Biochemist: The target is a bacterial phage ABA sandwich domain-containing protein: MHPEIRKILSQKDIEWYGDLEDDCSARWAGLILRAEMMDDDRWWWAVSDAKNDLLEIDSSNNHDLICKTATSARTRAETAAKEYIHSFLGL

The starting binder is a nanobody, numbered sequentially along its chain: QVQLVESGGGLVQAGGSLRLSCVVSGSDVRILMGGWYRQAPGKQRELVAAILPSGILLYVDSVKGRFTISKDNAKKTVYLQMNSLKPEDTADYFCNLAVYGGSYLEVWGQGTQVTVSS

Modelled complex:
Amino acid sequence: MHPEIRKILSQKDIEWYGDLEDDCSARWAGLILRAEMMDDDRWWWAVSDAKNDLLEIDSSNNHDLICKTATSARTRAETAAKEYIHSFLGL
Amino acid sequence: QVQLVESGGGLVQAGGSLRLSCVVSGSDVRILMGGWYRQAPGKQRELVAAILPSGILLYVDSVKGRFTISKDNAKKTVYLQMNSLKPEDTADYFCNLAVYGGSYLEVWGQGTQVTVSS
């Protein structure tokens, strides 16, 4: 395990921008994370590859759990982004 | 459908150089991430270098300044340039790519042996 790689992946500083209670985004490790309110108490989130036409890596549509809050959606997007990178690196 | 072919390994004297190539087959395939790993006999496979989305490059300390990872999407190839080789670099080197070609896939190559003699 490489400490430098672990430090990059130990994110406490994913900065979200936009309207945090309606439609917001973040950039991390070359990925774009999105969280967007769809209906009352229903949020969509997604993780996309910034350099490949926003190719969707994962989203709430691929999971059964419904995110009811903005914070939950952002947390799920962050987890999915970390799992994508971490799994590839074998961490 | 999607296959990886590694090449460029061989026998080289200490201080020498080798360039490993990792070519992915298939039309409309894009390389999202790439990594080179190595495994010496009796040891676990370890990451050597990786290229992440947006072009972020990662190297293990033992190869920094000597090895360079790069990607050429037009040729569907990821390279590892290995300079100032040491006997400790002797291992099977494996390429792992995350690619997209209608769906997401992770593909491993068969490995290419690098042997550095003193």
């Amino acid at each position: 395990m490489h400490p430098e790689i672990r430090k990059i992946l130990s994110q406490k500083d994913i900065e979200w921008y936009g309207d945090l209670e309606d439609d917001c985004s973040a950039r991390w490790a070359g990925l774009i994370l999105r969280a967007e309110m769809m209906d009352d108490d229903r949020w969509w989130w997604a993780v996309s590859d910034a350099k490949n036409d926003l190719l969707e890596i994962d989203s709430s549509n691929n999971h059964d759990l419904i995110c009811k809050t903005a914070t939950s959606a952002r947390t799920r997007a962050e987890t999915a982004a970390k799992e994508y990178i971490h799994s590839f690196l074998g961490l | 459908q999607v296959q990886l072919v590694e090449s460029g390994g061989g026998l080289v004297q200490a201080g020498g150089s080798l360039r490993l190539s990792c070519v992915v087959s298939g039309s409309d395939v894009r390389i999202l991430m790439g990594g080179w790993y190595r495994q010496a006999p009796g040891k676990q496979r370890e990451l050597v270098a990786a290229i992440l989305p947006s072009g972020i490059l990662l190297y293990v300390d033992s190869v920094k300044g000597r090895f360079t990872i790069s990607k050429d999407n037009a040729k569907k190839t990821v390279y590892l340039q290995m300079n100032s080789l040491k006997p400790e670099d002797t291992a099977d080197y494996f390429c792992n790519l995350a690619v997209y070609g209608g769906s997401y896939l992770e593909v491993w190559g068969q490995g290419t042996q690098v042997t550095v003699s003193s």

Where do they meet?

Structural biologist: On target helices bearing I5, Y84, I85, F88 and L89, a strand bearing L55, and loops around G30 and N52. Every structure and outcome here is computed, and none is measured.

Biochemist: Binder G35, in CDR1, grazes target F88. What is the binding outcome of G35F?

Structural biologist: Predicted binding is impaired, with no reliable pose. There may be no room for a ring here.

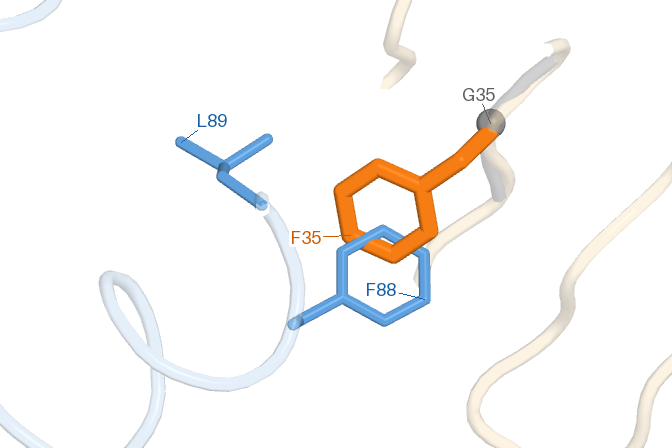
G35F overlaid on the earlier pose near target F88 and L89, with the old residue gray, the new orange and the target's blue. In every panel, a dashed line is a polar contact in that particular model; the text goes by what most predictions agree on, which may be fewer bonds.

Biochemist: Binder S54, in CDR2, brushes target A29, G30 and K51, while L97, in CDR3, brushes F88. Does S54Y with L97W improve affinity?

Structural biologist: No, predicted affinity drops, and the placement is uncertain. Either large ring could crowd the interface.

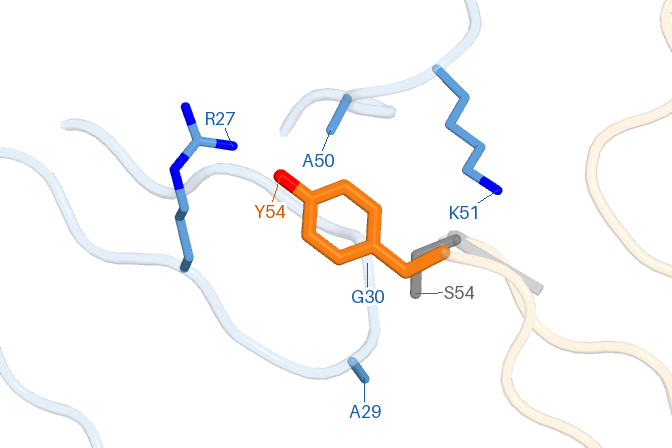
S54Y overlaid on the earlier pose, near target A29, G30 and K51.

Biochemist: Binder L58, in CDR2, rests on target I5, and A98, in CDR3, on F88. True or false: L58Y with A98N binds about as well as the current lead?

Structural biologist: False; it is predicted to bind worse, without a dependable pose. Both replacements bring polar groups to hydrophobic partners, which may be costly.

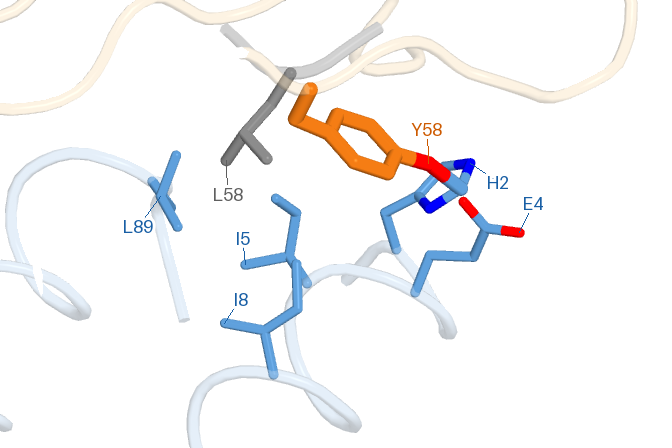
L58Y beside target E4, I5 and I8.

Biochemist: Binder P53 nestles against target G30, L31 and I85. How does P53L, together with L58I at the I5 contact, affect the bound state?

Structural biologist: It is destabilised in the prediction, and poorly defined. Proline may hold CDR2 in shape, though isoleucine's different branching could also matter.

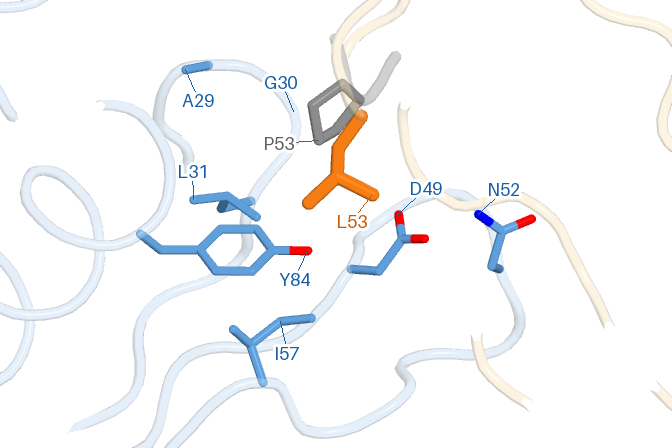
P53L near target G30, L31 and Y84.

Biochemist: Binder R30 touches target N52 and forms a salt bridge with D53; G34 skims F88. Does R30L with G34I improve on the current lead?

Structural biologist: No, predicted binding declines, and no convincing pose emerges. Leucine cannot form that bridge, and isoleucine may not fit where glycine does.

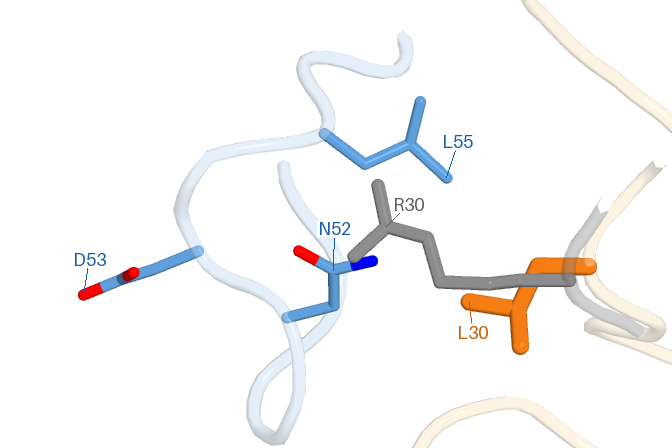
R30L by target N52, D53 and L55.

Biochemist: In the binder's CDR3, A98 meets target F88 and Y100 meets L55. What comes of A98L with Y100W?

Structural biologist: Weaker predicted binding, with the pose unresolved. Both side chains grow, and this pair cannot separate their effects.

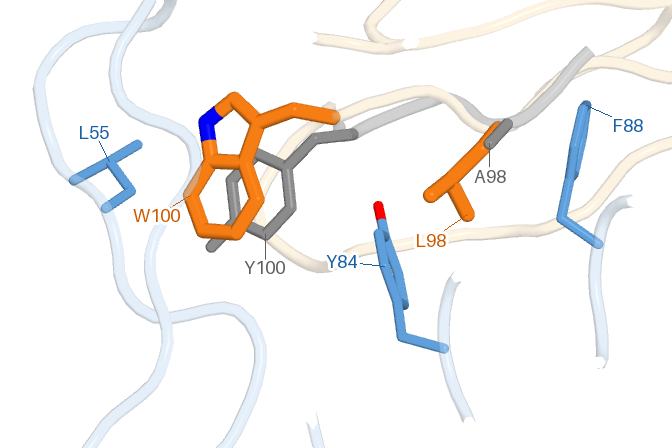
A98L and Y100W with target L55, Y84 and F88.

Biochemist: Binder S54 lightly touches the target's G30 loop, and N96 lightly touches F88. Does S54Q with N96I raise affinity?

Structural biologist: No, predicted affinity is steady, so the starting design remains the current lead. Q54 lies against target G30 and A50, and I96 against F88. Binder Y37 shifts its hydrogen bond from the backbone of F88 to that of L89. The added packing brings no evident gain.

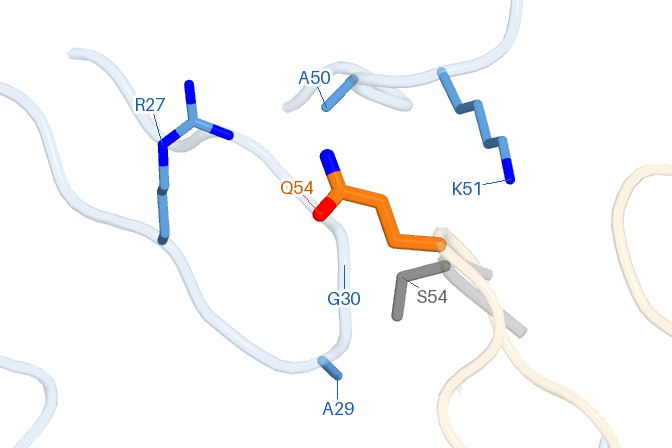
S54Q near target G30, A50 and K51.

Biochemist: Binder L32 contacts target N52 and L55, and M33 contacts Y84 and F88. True or false: L32Y with M33F binds about as well as the current lead?

Structural biologist: False; predicted binding is worse, with no trustworthy pose. Rigid rings may fit this surface less well than aliphatic chains.

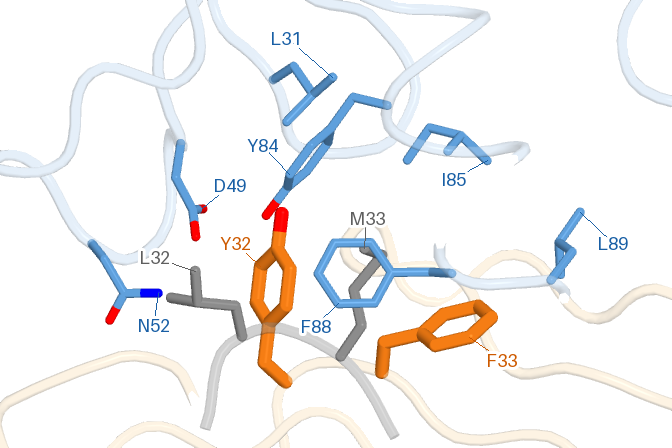
L32Y and M33F near target N52, Y84, I85 and F88.

Biochemist: What does M33L alone do to the bound state, at that contact with Y84 and F88?

Structural biologist: It is predicted to be destabilised, again without a settled pose. Leucine is also hydrophobic, so methionine's flexible, unbranched shape probably matters.

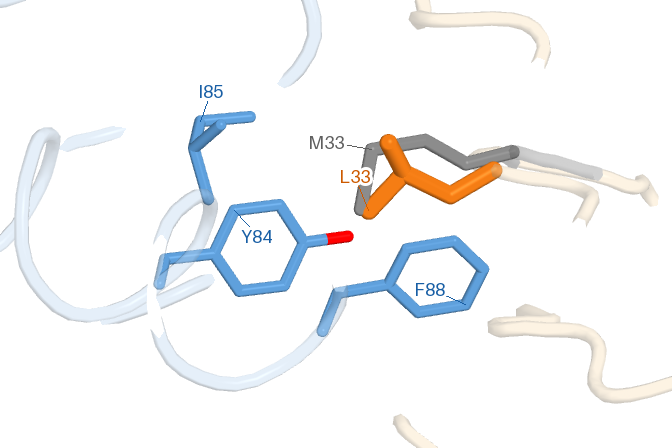
M33L beside target Y84, I85 and F88.

Biochemist: In CDR2, binder A50 grazes target L89, S54 grazes the G30 loop, and I56 leans on A29. Do A50V, S54R and I56R together improve binding?

Structural biologist: No, predicted binding declines, and the placement is unclear. Added bulk, or positive charge near target K51, could be responsible.

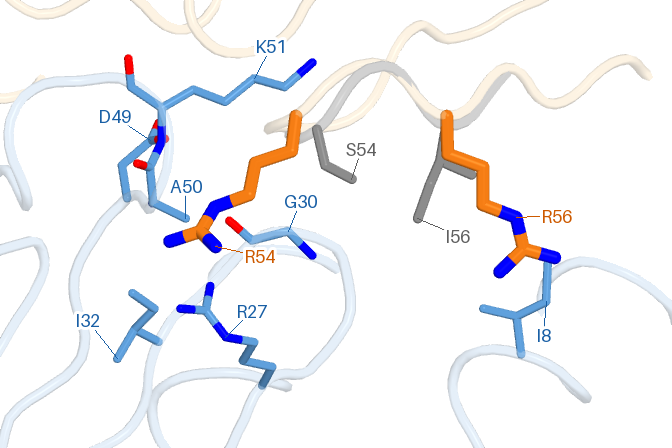
S54R and I56R overlaid on the earlier pose, near target R27, G30 and K51.

Biochemist: Binder Y104, in CDR3, sits against target Y84. What is the outcome of Y104F?

Structural biologist: Improved predicted binding, making this the current lead. F104 lies against target L55 and I57 instead. Without the hydroxyl, the ring presumably suits that hydrophobic patch better.

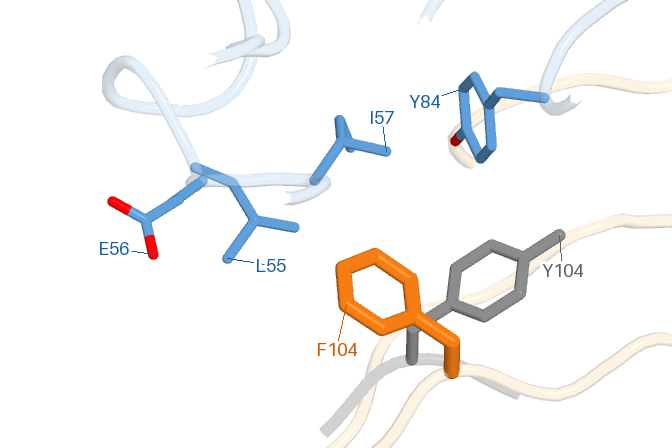
Y104F among target L55, I57 and Y84.

Biochemist: Binder G55 has no lasting target contact, and A98 touches F88. Does G55D with A98L improve affinity?

Structural biologist: Yes, predicted affinity improves, and both are carried forward. L98 reaches target Y84 as well as F88, binder M33 gains I85, and D55 has no stable partner here. Fuller packing is a plausible reason, but neither replacement is isolated. The earlier setback with A98L may reflect Y100W or the different background.

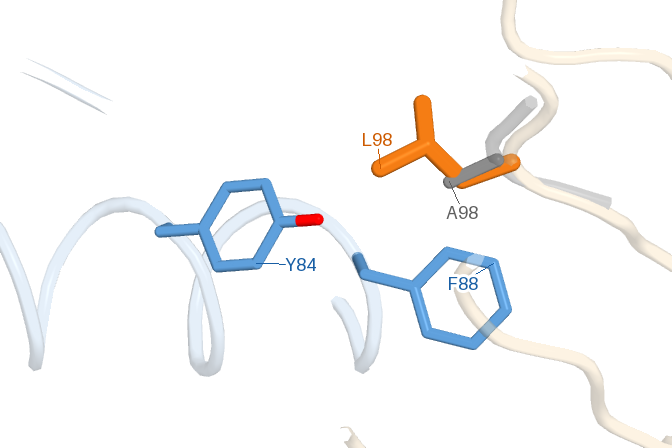
A98L against target Y84 and F88.

Biochemist: Binder S54 now hydrogen-bonds to target G30's backbone and touches K51. L98 contacts Y84 and F88, and F104 contacts L55 and I57. True or false: S54D, L98P and F104I together leave binding about equal?

Structural biologist: False; predicted binding is far worse, with no credible pose. Proline could distort CDR3, and isoleucine lacks the ring's broad face, but no single replacement can be blamed.

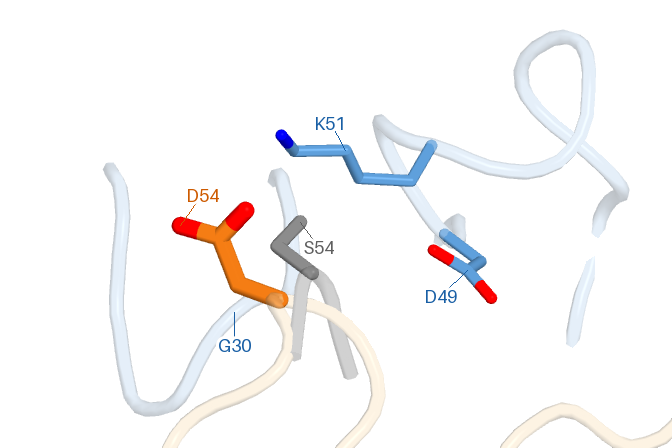
S54D near target G30, D49 and K51.

Biochemist: Binder R30 pairs with target D53, L32 touches N52 and L55, and S54 bonds to G30. How do R30K, L32R and S54K affect the bound state?

Structural biologist: It is strongly destabilised in the prediction, leaving the pose in doubt. Lysine keeps the charge at 30, but R32 would put charge by hydrophobic L55, and K54 might repel target K51.

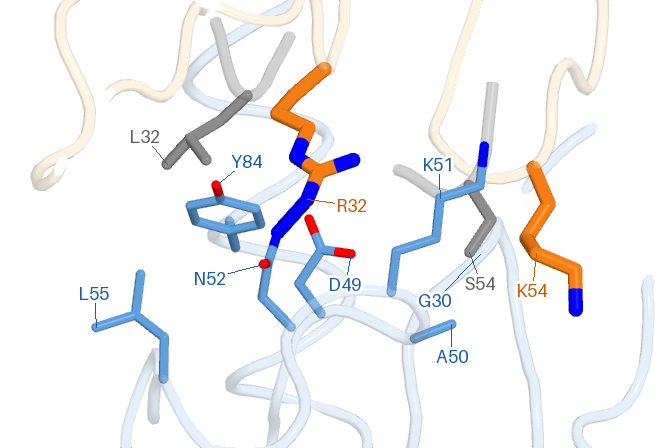
L32R and S54K near target G30, K51, N52 and L55.

Biochemist: Binder L58 now touches target I5 and L9. Does L58Y alone improve on the current lead?

Structural biologist: No, predicted binding declines. Y58 lies against target E4 and I8 instead. Binder L47 loses L89, L52 loses I85, and D61 loses a backbone hydrogen bond with E4. The larger ring seems to unseat its neighbours.

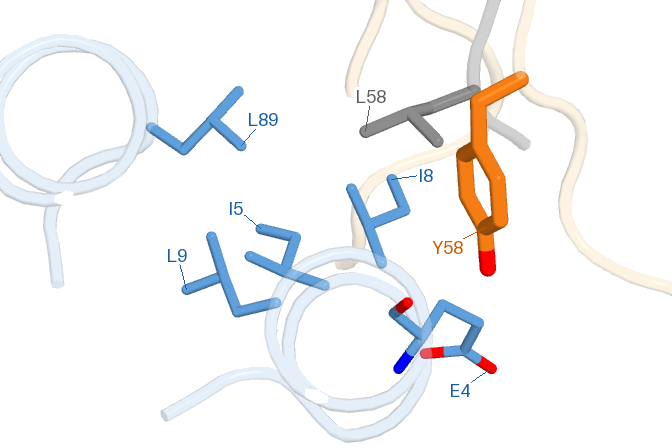
L58Y among target E4, I5, I8 and L9.

Biochemist: Binder S54 bonds to target G30 and touches K51, while L57 and S103 make no persistent target contact. What is the outcome of S54D, L57G and S103T?

Structural biologist: Greatly improved predicted binding, so this becomes the current lead. D54 rests on target A29 and G30, with a backbone-to-backbone hydrogen bond to A29. G57 and T103 still have no regular partners. Binder Y37 loses its bond to F88, and L47 loses I5 and L89. CDR2 may be reseating, perhaps helped by glycine's flexibility, but the contacts don't fully explain the gain. S54D also appeared in a much weaker variant, so context matters.

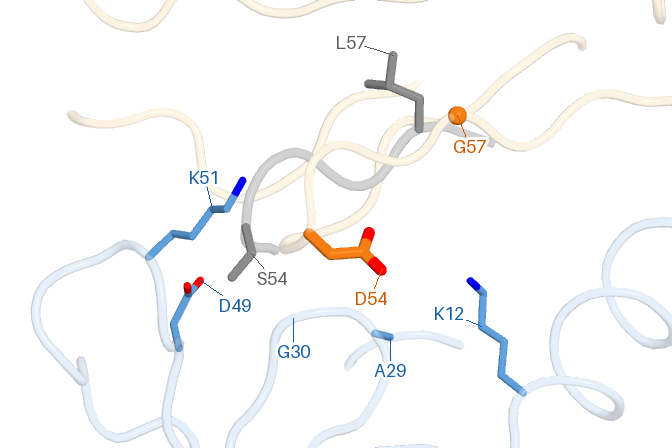
S54D and L57G near target K12, A29, G30 and K51.

Biochemist: Binder M33 contacts target Y84, I85 and F88, F104 contacts L55 and I57, and E106 skims F88. Do M33F, F104D and E106Y together improve affinity?

Structural biologist: No, predicted affinity drops sharply, with no reliable pose. Aspartate is a poor partner for L55 and I57, and either new ring might crowd F88.

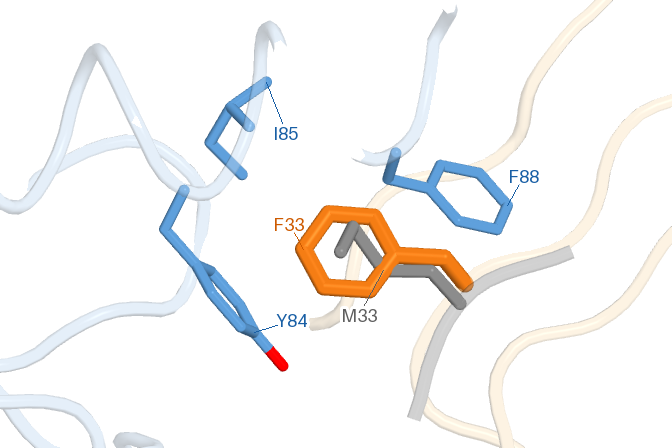
M33F beside target Y84, I85 and F88.

Biochemist: Which design is best overall?

Structural biologist: The one carrying S54D, G55D, L57G, A98L, S103T and Y104F: QVQLVESGGGLVQAGGSLRLSCVVSGSDVRILMGGWYRQAPGKQRELVAAILPDDIGLYVDSVKGRFTISKDNAKKTVYLQMNSLKPEDTADYFCNLLVYGGTFLEVWGQGTQVTVSS

It is predicted to bind far better than the start, with a confidently modelled interface in which binder D55 forms a salt bridge with target K51.

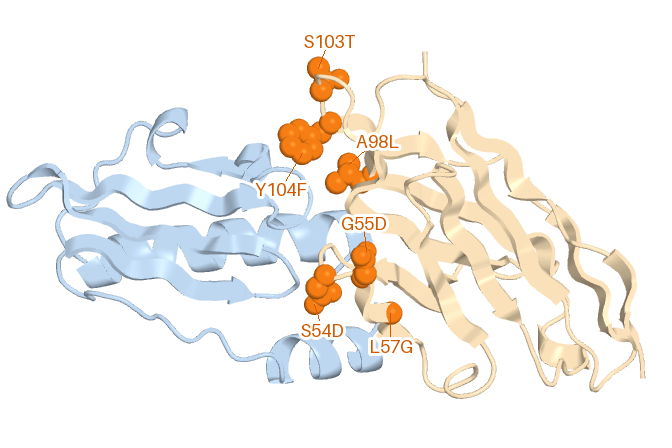
The final complex, target pale blue and binder pale orange, with side chains that differ from the start as orange spheres.

Biochemist: What does this target want from a binder?

Structural biologist: The predictions favor well-fitted hydrophobic side chains with polar contacts alongside. Target Y84, I85 and F88 are covered by binder M33 and L98, with P53 between I85 and the G30 loop. Target L55 takes L32, Y100 and F104, the last also reaching I57, while I5 and L9 suit leucine at 58. The clearest preferences, from single replacements, are phenylalanine over tyrosine at 104, methionine over leucine at 33, and leucine over tyrosine at 58.

They also favor keeping binder R30 opposite target D53, and aspartates at 54 and 55 near A29 and K51, although those residues are only ever changed alongside others. They disfavor a ring at binder position 35 and, less certainly, rings at 33, positive charge near target K51, proline at 98, and charge against the L55 and I57 patch.